# Minibinder variants against a bacterial carrier domain-containing protein

Target, a bacterial carrier domain-containing protein: MTRFEVIEVMKRIIADNLDDMNVDNIDPQKSMKDYGANSLDMIEVVSCSMRELNIKVPRAELAEIQDIDGLADKFMEYIDT

Starting binder: SREERFRRNFRRMFDPDPYLRQFMMKIAARMLGLDSVEEAEELLREALRDEEALRRLQERIEAA

Predicted complex (target, then binder):
């Protein structure tokens, strides 16, 4: 999968989780908190992303990442080729 | 709504994939100040059965 495809998957999951937002309005340089996500919302988006991408990223590696771009970069490290 | 989103996300924490379930329970334990994943899972399962426990849990999560 390409980085663009990973980001598009994440945008869809975020929009679905945060009350029917328009995917096109989600800026990857912003955090989920900028769109009103609480801690539980963020956990669910990350978990759903890992399920859809079929990856297992350790929690410790995600702890410092705040923006969608950073999460996508981390997810790319774990995607099989 | 906010309440519907919380209930949906809460139910999803009981994922059939043991890795994803443990991942979410570890974070929940830290948010709630608990010592173990097992304590977090027990608290969350109580909230499945008891609406008042669920409401208290939501207040703790939203305050964190």
């Amino acid at each position: 999968m390409t980085r663009f495809e990973v980001i598009e998957v994440m945008k869809r999951i975020i929009a679905d989780n945060l009350d029917d937002m328009n995917v096109d309005n989600i800026d990857p340089q912003k955090s989920m908190k900028d769109y009103g996500a609480n801690s539980l919302d963020m956990i669910e988006v990350v978990s759903c992303s890992m399920r859809e991408l079929n990856i297992k990223v350790p929690r410790a590696e995600l702890a410092e990442i705040q923006d969608i771009d950073g999460l996508a970069d981390k997810f790319m490290e774990y995607i099989d080729t | 709504s906010r309440e519907e989103r919380f209930r949906r996300n809460f139910r999803r924490m009981f994922d059939p994939d043991p890795y994803l379930r443990q991942f979410m329970m570890k974070i929940a334990a830290r948010m709630l100040g608990l010592d173990s994943v097992e304590e977090a899972e027990e608290l969350l399962r109580e909230a499945l059965r008891d609406e008042e426990a669920l409401r208290r849990l939501q207040e703790r999560i939203e305050a964190a």

Every structure and binding effect described here was computed, not measured.

## p.Met13His

Met13, on the binder's first helix, rested against target Leu40 and was changed to histidine. The variant ranked far lower than the starting design, which remained the parent, the design on which further edits were made. The complex could not be modelled reliably, so the new contacts were unknown. A polar ring may have been a poor partner for the hydrophobic leucine.

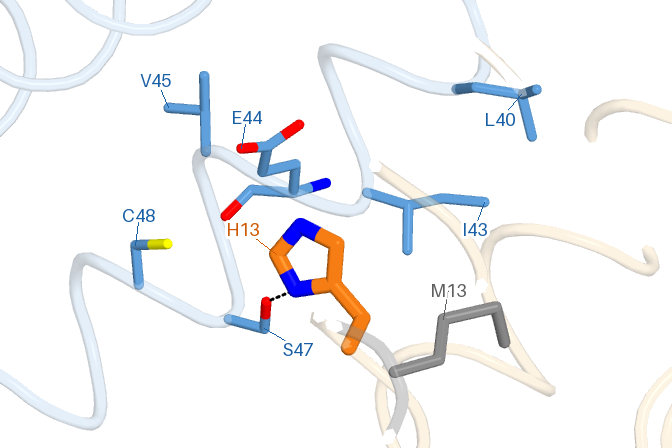
The p.Met13His site near target Leu40, Ile43 and Glu44, with the old side chain gray, the new one orange and target residues blue. These views use one predicted model apiece and draw its polar contacts as dashes; the text counts only contacts that most of the models share.

## p.Ile27Trp

Tryptophan replaced Ile27, which touched target Ile43 and Arg59 from the binder's second helix. The edit was predicted to strengthen binding greatly and was carried forward. Trp27 kept both partners and also reached target Met42 and Val46, suggesting that its broad ring covered hydrophobic surface beyond isoleucine's reach. Binder Arg30 also no longer lay close to the like-charged target Arg59.

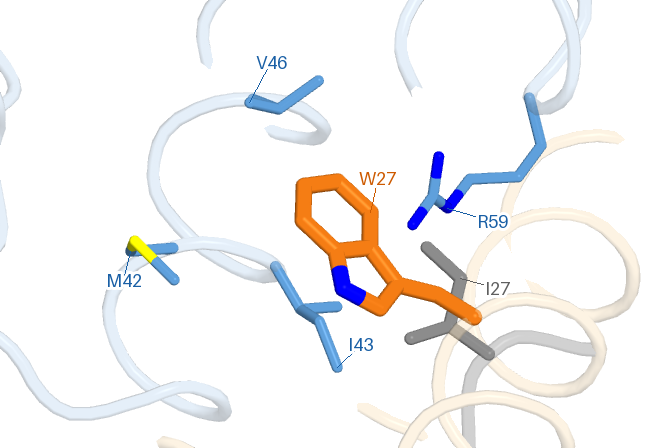
Binder p.Ile27Trp beside target Met42, Ile43, Val46 and Arg59.

## p.Trp27Met and p.Met31Val

This variant put methionine in place of binder Trp27, which lay against target Met42, Ile43, Val46 and Arg59, and valine in place of binder Met31, which touched target Ser39. It ranked lower, and the parent stood. Val31 still met the serine, but Met27 missed target Met42 and Val46, and binder Asn9 lost its hydrogen bond to target Asn17. Reduced packing at position 27 was a plausible cause, although the edits were not separated.

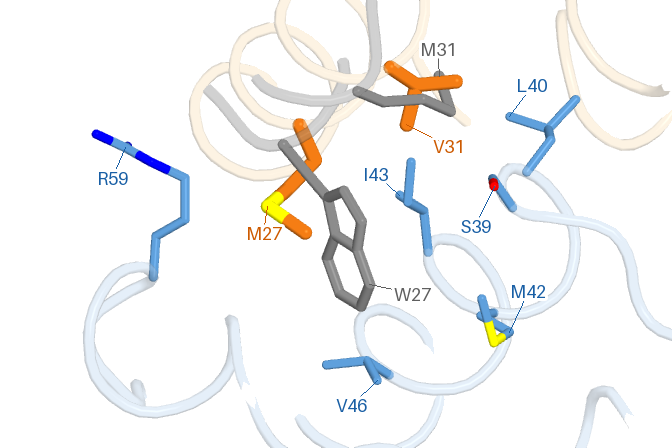
Binder p.Trp27Met and p.Met31Val with target Ser39, Met42, Ile43, Val46 and Arg59.

## p.Phe10Val and p.Tyr19Trp

Binder Phe10, which only grazed target Leu40, became valine. Binder Tyr19, which leaned on target Lys56 and hydrogen-bonded to the backbone of target Val57, became tryptophan. Together the edits were predicted to improve binding, and both entered the parent. Trp19 gave up the hydrogen bond but lay against target Met50, Lys56 and Val57, while Val10 stayed peripheral and binder Ile61 reached target Asn38. The wider ring may have helped, but neither edit was tested alone.

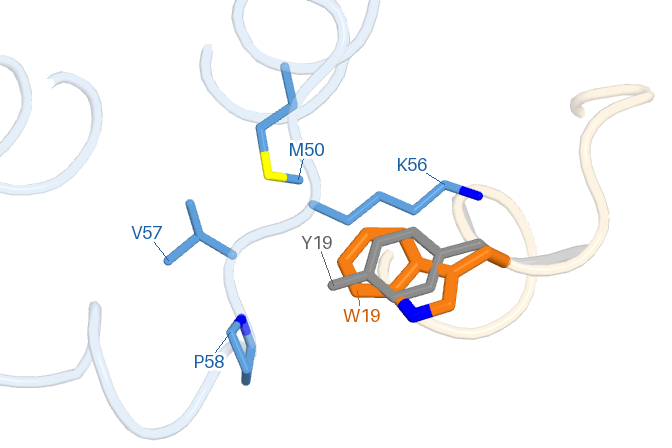
The p.Tyr19Trp site with target Met50, Lys56, Val57 and Pro58.

## p.Asp15Trp and p.Trp27Val

Asp15, a binder loop residue salt-bridged to target Arg51, was changed to tryptophan, and binder Trp27, on the patch around target Ile43, to valine. The pair was predicted to weaken binding severely and was dropped. Trp15 touched target Ser47, Cys48 and Arg51 but could not pair charges, and Val27 retained only target Ile43 and Arg59. The new loop packing apparently did not make up for these losses.

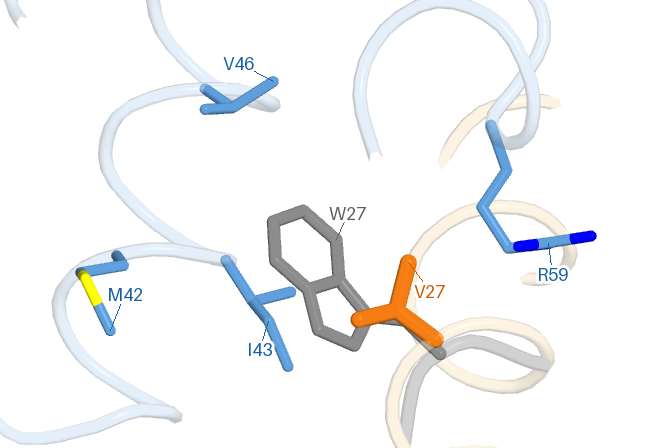
Binder p.Trp27Val against target Met42, Ile43, Val46 and Arg59.

## p.Met24Phe and p.Ile61Leu

Phenylalanine replaced binder Met24, which sat against target Ile43 and Ser47, and leucine replaced Ile61, which met target Asn38 and Leu40 from the binder's fourth helix. The variant ranked much lower and was not kept. Phe24 added contact with target Glu44, but binder Trp27 lost target Val46, and Leu61 merely brushed target Ser39. The rigid ring may have displaced its neighbours, though either edit could have been responsible.

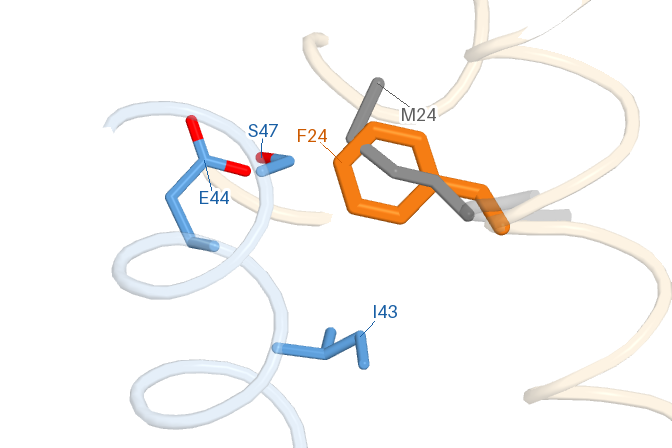
Binder p.Met24Phe near target Ile43, Glu44 and Ser47.

## p.Asn9Asp and p.Ile61Val

Binder Asn9 hydrogen-bonded to target Asn17 and Asp41 and touched target Leu40 and Glu44. It became aspartate, while binder Ile61, beside target Asn38 and Leu40, became valine. These edits were predicted to impair binding greatly, leaving the parent unchanged. Asp9 lost the hydrogen bonds and brought a negative charge close to target Asp41, and Val61 kept only target Asn38. Exchanging a hydrogen-bond donor for a repelling charge probably contributed.

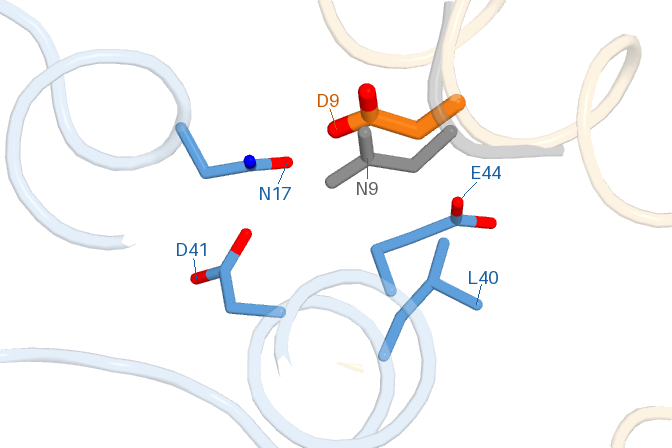
The p.Asn9Asp site among target Asn17, Leu40, Asp41 and Glu44.

## p.Asp17Glu and p.Leu20Gly

Binder Asp17, a loop residue in glancing contact with target Lys56, became glutamate, and binder Leu20, nestled against target Met50 and Arg51, became glycine. The result ranked far lower than the parent and was set aside. Glu17 had no lasting contact, Gly20 hardly reached target Ser47, and the salt bridge from binder Asp15 to target Arg51 disappeared. Glycine likely left a gap and may also have loosened the second helix.

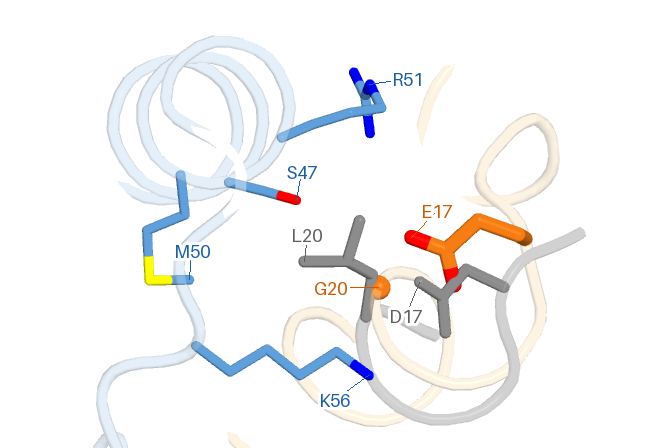
Binder p.Leu20Gly and p.Asp17Glu with target Ser47, Met50, Arg51 and Lys56.

## p.Arg5Met and p.Arg8Leu

On the binder's first helix, methionine replaced Arg5, which formed salt bridges with target Asp19 and Asp41, and leucine replaced Arg8, which skimmed target Asp16 and Asn17. The combination was predicted to weaken binding and was not retained. Met5 only brushed target Asp16 and Asn17, and Leu8 found no steady partner. This acidic part of the target seemed to prefer positive charge to hydrophobic side chains.

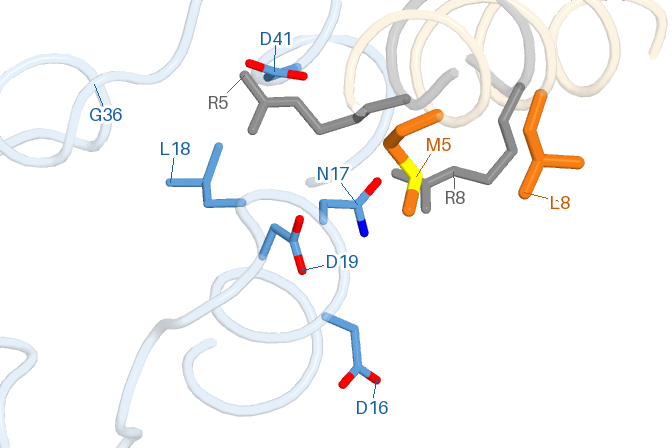
Binder p.Arg5Met and p.Arg8Leu near target Asp16, Asn17, Asp19 and Asp41.

## p.Trp27Met

Binder Trp27, spanning target Met42, Ile43, Val46 and Arg59, was changed to methionine with no accompanying edit. The variant ranked lower, so tryptophan stayed. Met27 again touched only target Ile43 and Arg59, supporting the inference that the ring's wider coverage mattered.

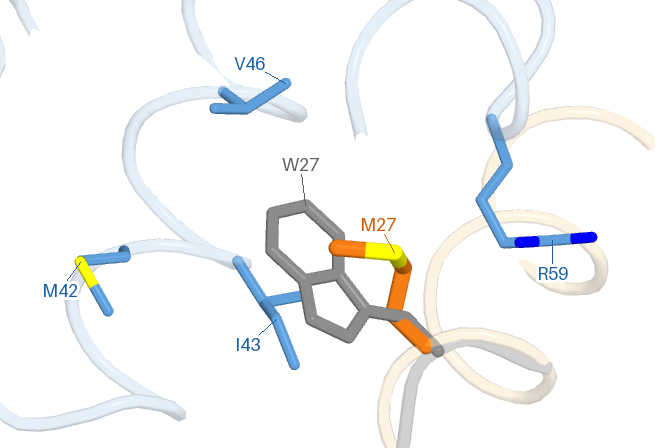
The p.Trp27Met site with target Met42, Ile43, Val46 and Arg59.

## p.Trp27Ile

On the same patch, binder Trp27 was returned to the starting isoleucine. This was predicted to impair binding sharply, and the parent was kept. Contact with target Met42 and Val46 vanished, as did that between binder Ile61 and target Asn38. Isoleucine reached the same residues as methionine yet cost more, perhaps because a short, branched side chain adapted less readily to the surface.

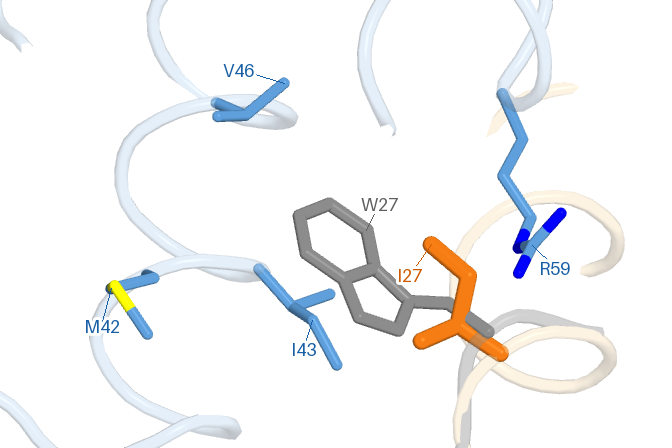
Binder p.Trp27Ile beside target Met42, Ile43, Val46 and Arg59.

## p.Phe6Asp and p.Ala28Arg

Binder Phe6, resting on target Leu40, became aspartate, and binder Ala28, just within reach of target Ile43, became arginine. The variant ranked much lower and was discarded. Asp6 hydrogen-bonded to target Asn38 and still touched target Leu40, but lay near target Asp41. Arg28 hydrogen-bonded to target Ser39 and met target Leu40 and Ile43, while binder Met13 lost that leucine. Repulsion and the placing of charges on hydrophobic surface may have outweighed the new hydrogen bonds.

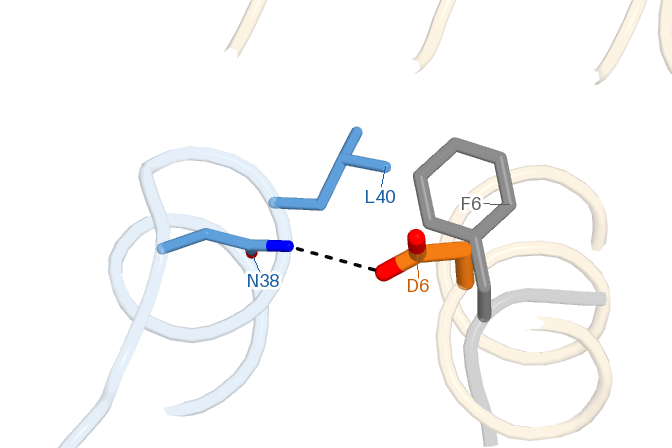
The p.Phe6Asp site with target Asn38 and Leu40.

## p.Arg30Glu

Arg30, on the binder's second helix, had no stable target contact in the parent and was changed to glutamate. The charge reversal was predicted to strengthen binding, making this variant the parent. Glu30 formed a salt bridge with target Arg59, and binder Phe23 gained contact with target Pro58. The benefit could have come from the new pairing or from removing a positive charge near the target arginine.

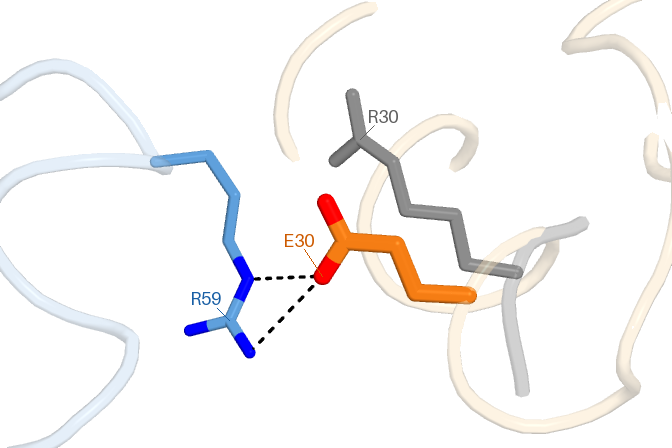
Binder p.Arg30Glu with target Arg59.

## p.Met24Phe

Binder Met24, against target Ile43 and Ser47, became phenylalanine, this time alone. The variant ranked far lower and was not adopted. Phe24 touched the same residues, but binder Arg8 and Asn9 lost their hydrogen bonds to target Asn17, and binder Met13 lost target Ile43. The local contacts did not explain the drop, though the bulky ring may have shifted the seating of the first helix.

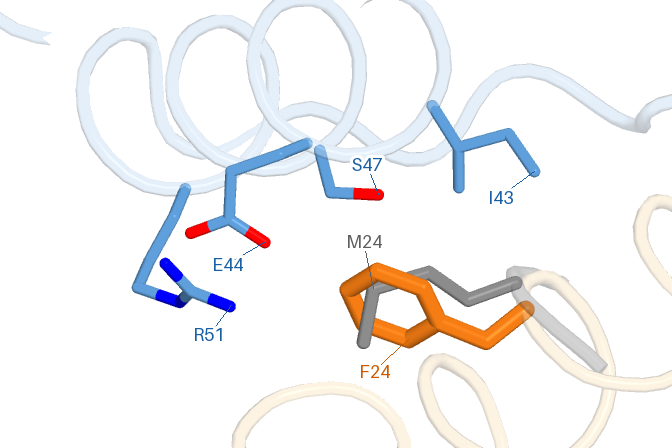
The p.Met24Phe site among target Ile43, Glu44, Ser47 and Arg51.

## p.Met24Lys and p.Met31Val

Lysine replaced binder Met24, on target Ile43 and Ser47, and valine replaced binder Met31, on target Ser39 and Ile43. This pair ranked higher, and both edits were carried forward. Lys24 preserved methionine's contacts and added a salt bridge to target Glu44, despite lying near the positive target Arg51. Val31 kept target Ser39. A flexible chain with a charged tip plausibly suited position 24, although its contribution was not isolated.

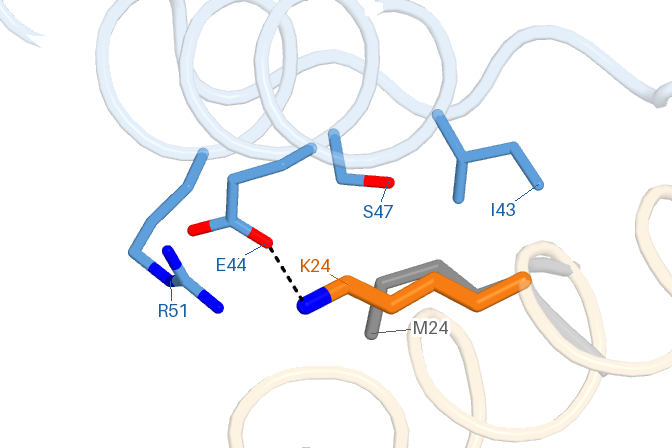
Binder p.Met24Lys near target Ile43, Glu44, Ser47 and Arg51.

## p.Glu30Gly

Binder Glu30, which lay along target Arg59 and paired with its charge, became glycine. Predicted binding was essentially unchanged, and the parent kept glutamate. Gly30 made no steady contact, and binder Lys26 also lost touch with target Arg59. The salt bridge thus appeared dispensable, suggesting that the earlier gain here owed more to removing arginine.

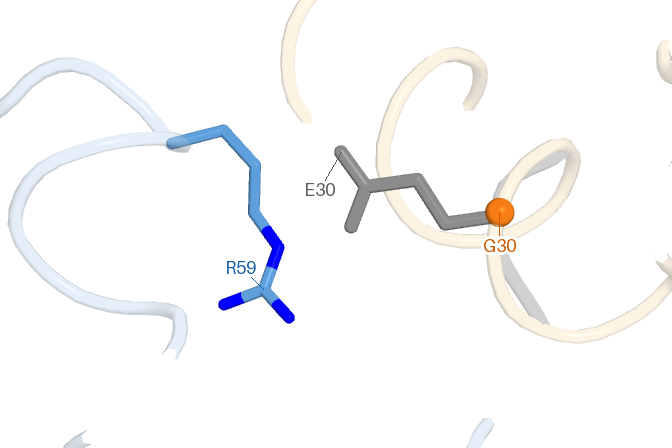
The p.Glu30Gly site beside target Arg59.

## p.Met25Asn and p.Trp27Met

Binder Met25, which lacked a consistent target partner, became asparagine, and binder Trp27, on target Met42, Ile43, Val46 and Arg59, became methionine. The edits were predicted to weaken binding and were not kept. Asn25 likewise had no partner, and Met27 missed target Met42 and Val46. The result resembled p.Trp27Met alone, so losing the ring was probably enough to explain it.

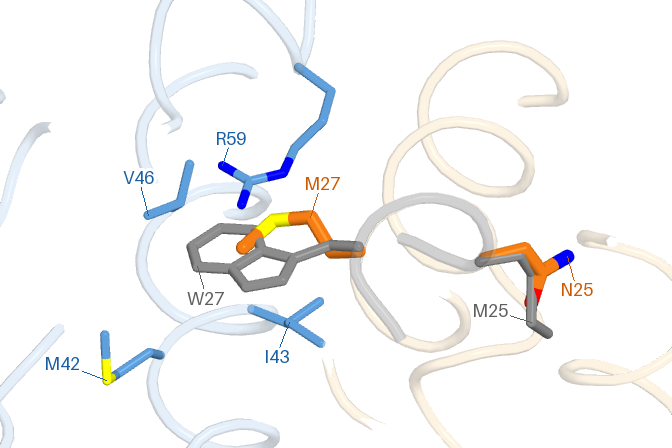
Binder p.Trp27Met and p.Met25Asn with target Met42, Ile43, Val46 and Arg59.

## The final design and what the predictions favored

The best design combined p.Phe10Val, p.Tyr19Trp, p.Met24Lys, p.Ile27Trp, p.Arg30Glu and p.Met31Val. It ranked far higher than the start, and its interface was modelled with confidence.

Final binder: SREERFRRNVRRMFDPDPWLRQFKMKWAAEVLGLDSVEEAEELLREALRDEEALRRLQERIEAA

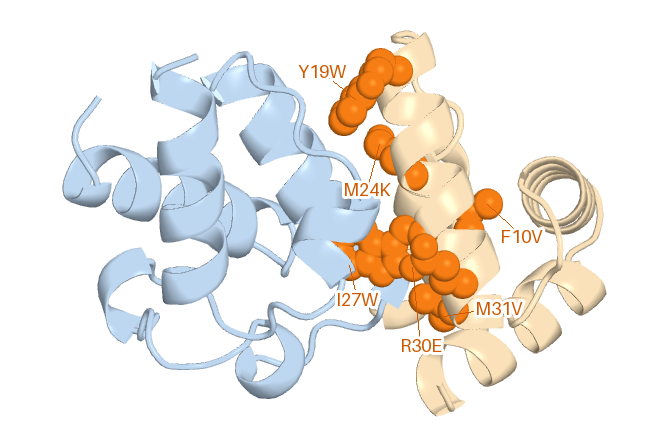
The final complex, with the target pale blue, the binder pale orange and side chains that differ from the start as orange spheres.

The predictions favored a hydrophobic face on the binder's second helix. The clearest preference was for tryptophan at position 27, covering target Met42, Ile43, Val46 and Arg59. Binder Trp19, Leu20 and the unvaried Phe23 extended this face toward target Met50 and Arg51, while binder Phe6 and Met13 covered target Leu40 from the first helix.

Around this core, the favored designs supplied complementary polar groups: binder Arg5 for target Asp19 and Asp41, a neutral amide at binder Asn9 for target Asp41, and binder Asp15 for target Arg51. Binder position 24 suited a flexible chain, with lysine able to reach target Glu44, and position 30 accepted glutamate or glycine.

Single edits argued against histidine at binder position 13, phenylalanine at 24, smaller hydrophobic residues at 27 and arginine at 30. Less directly, paired edits argued against aspartate at 6 or 9, glycine at 20 and removing the arginines at 5 and 8.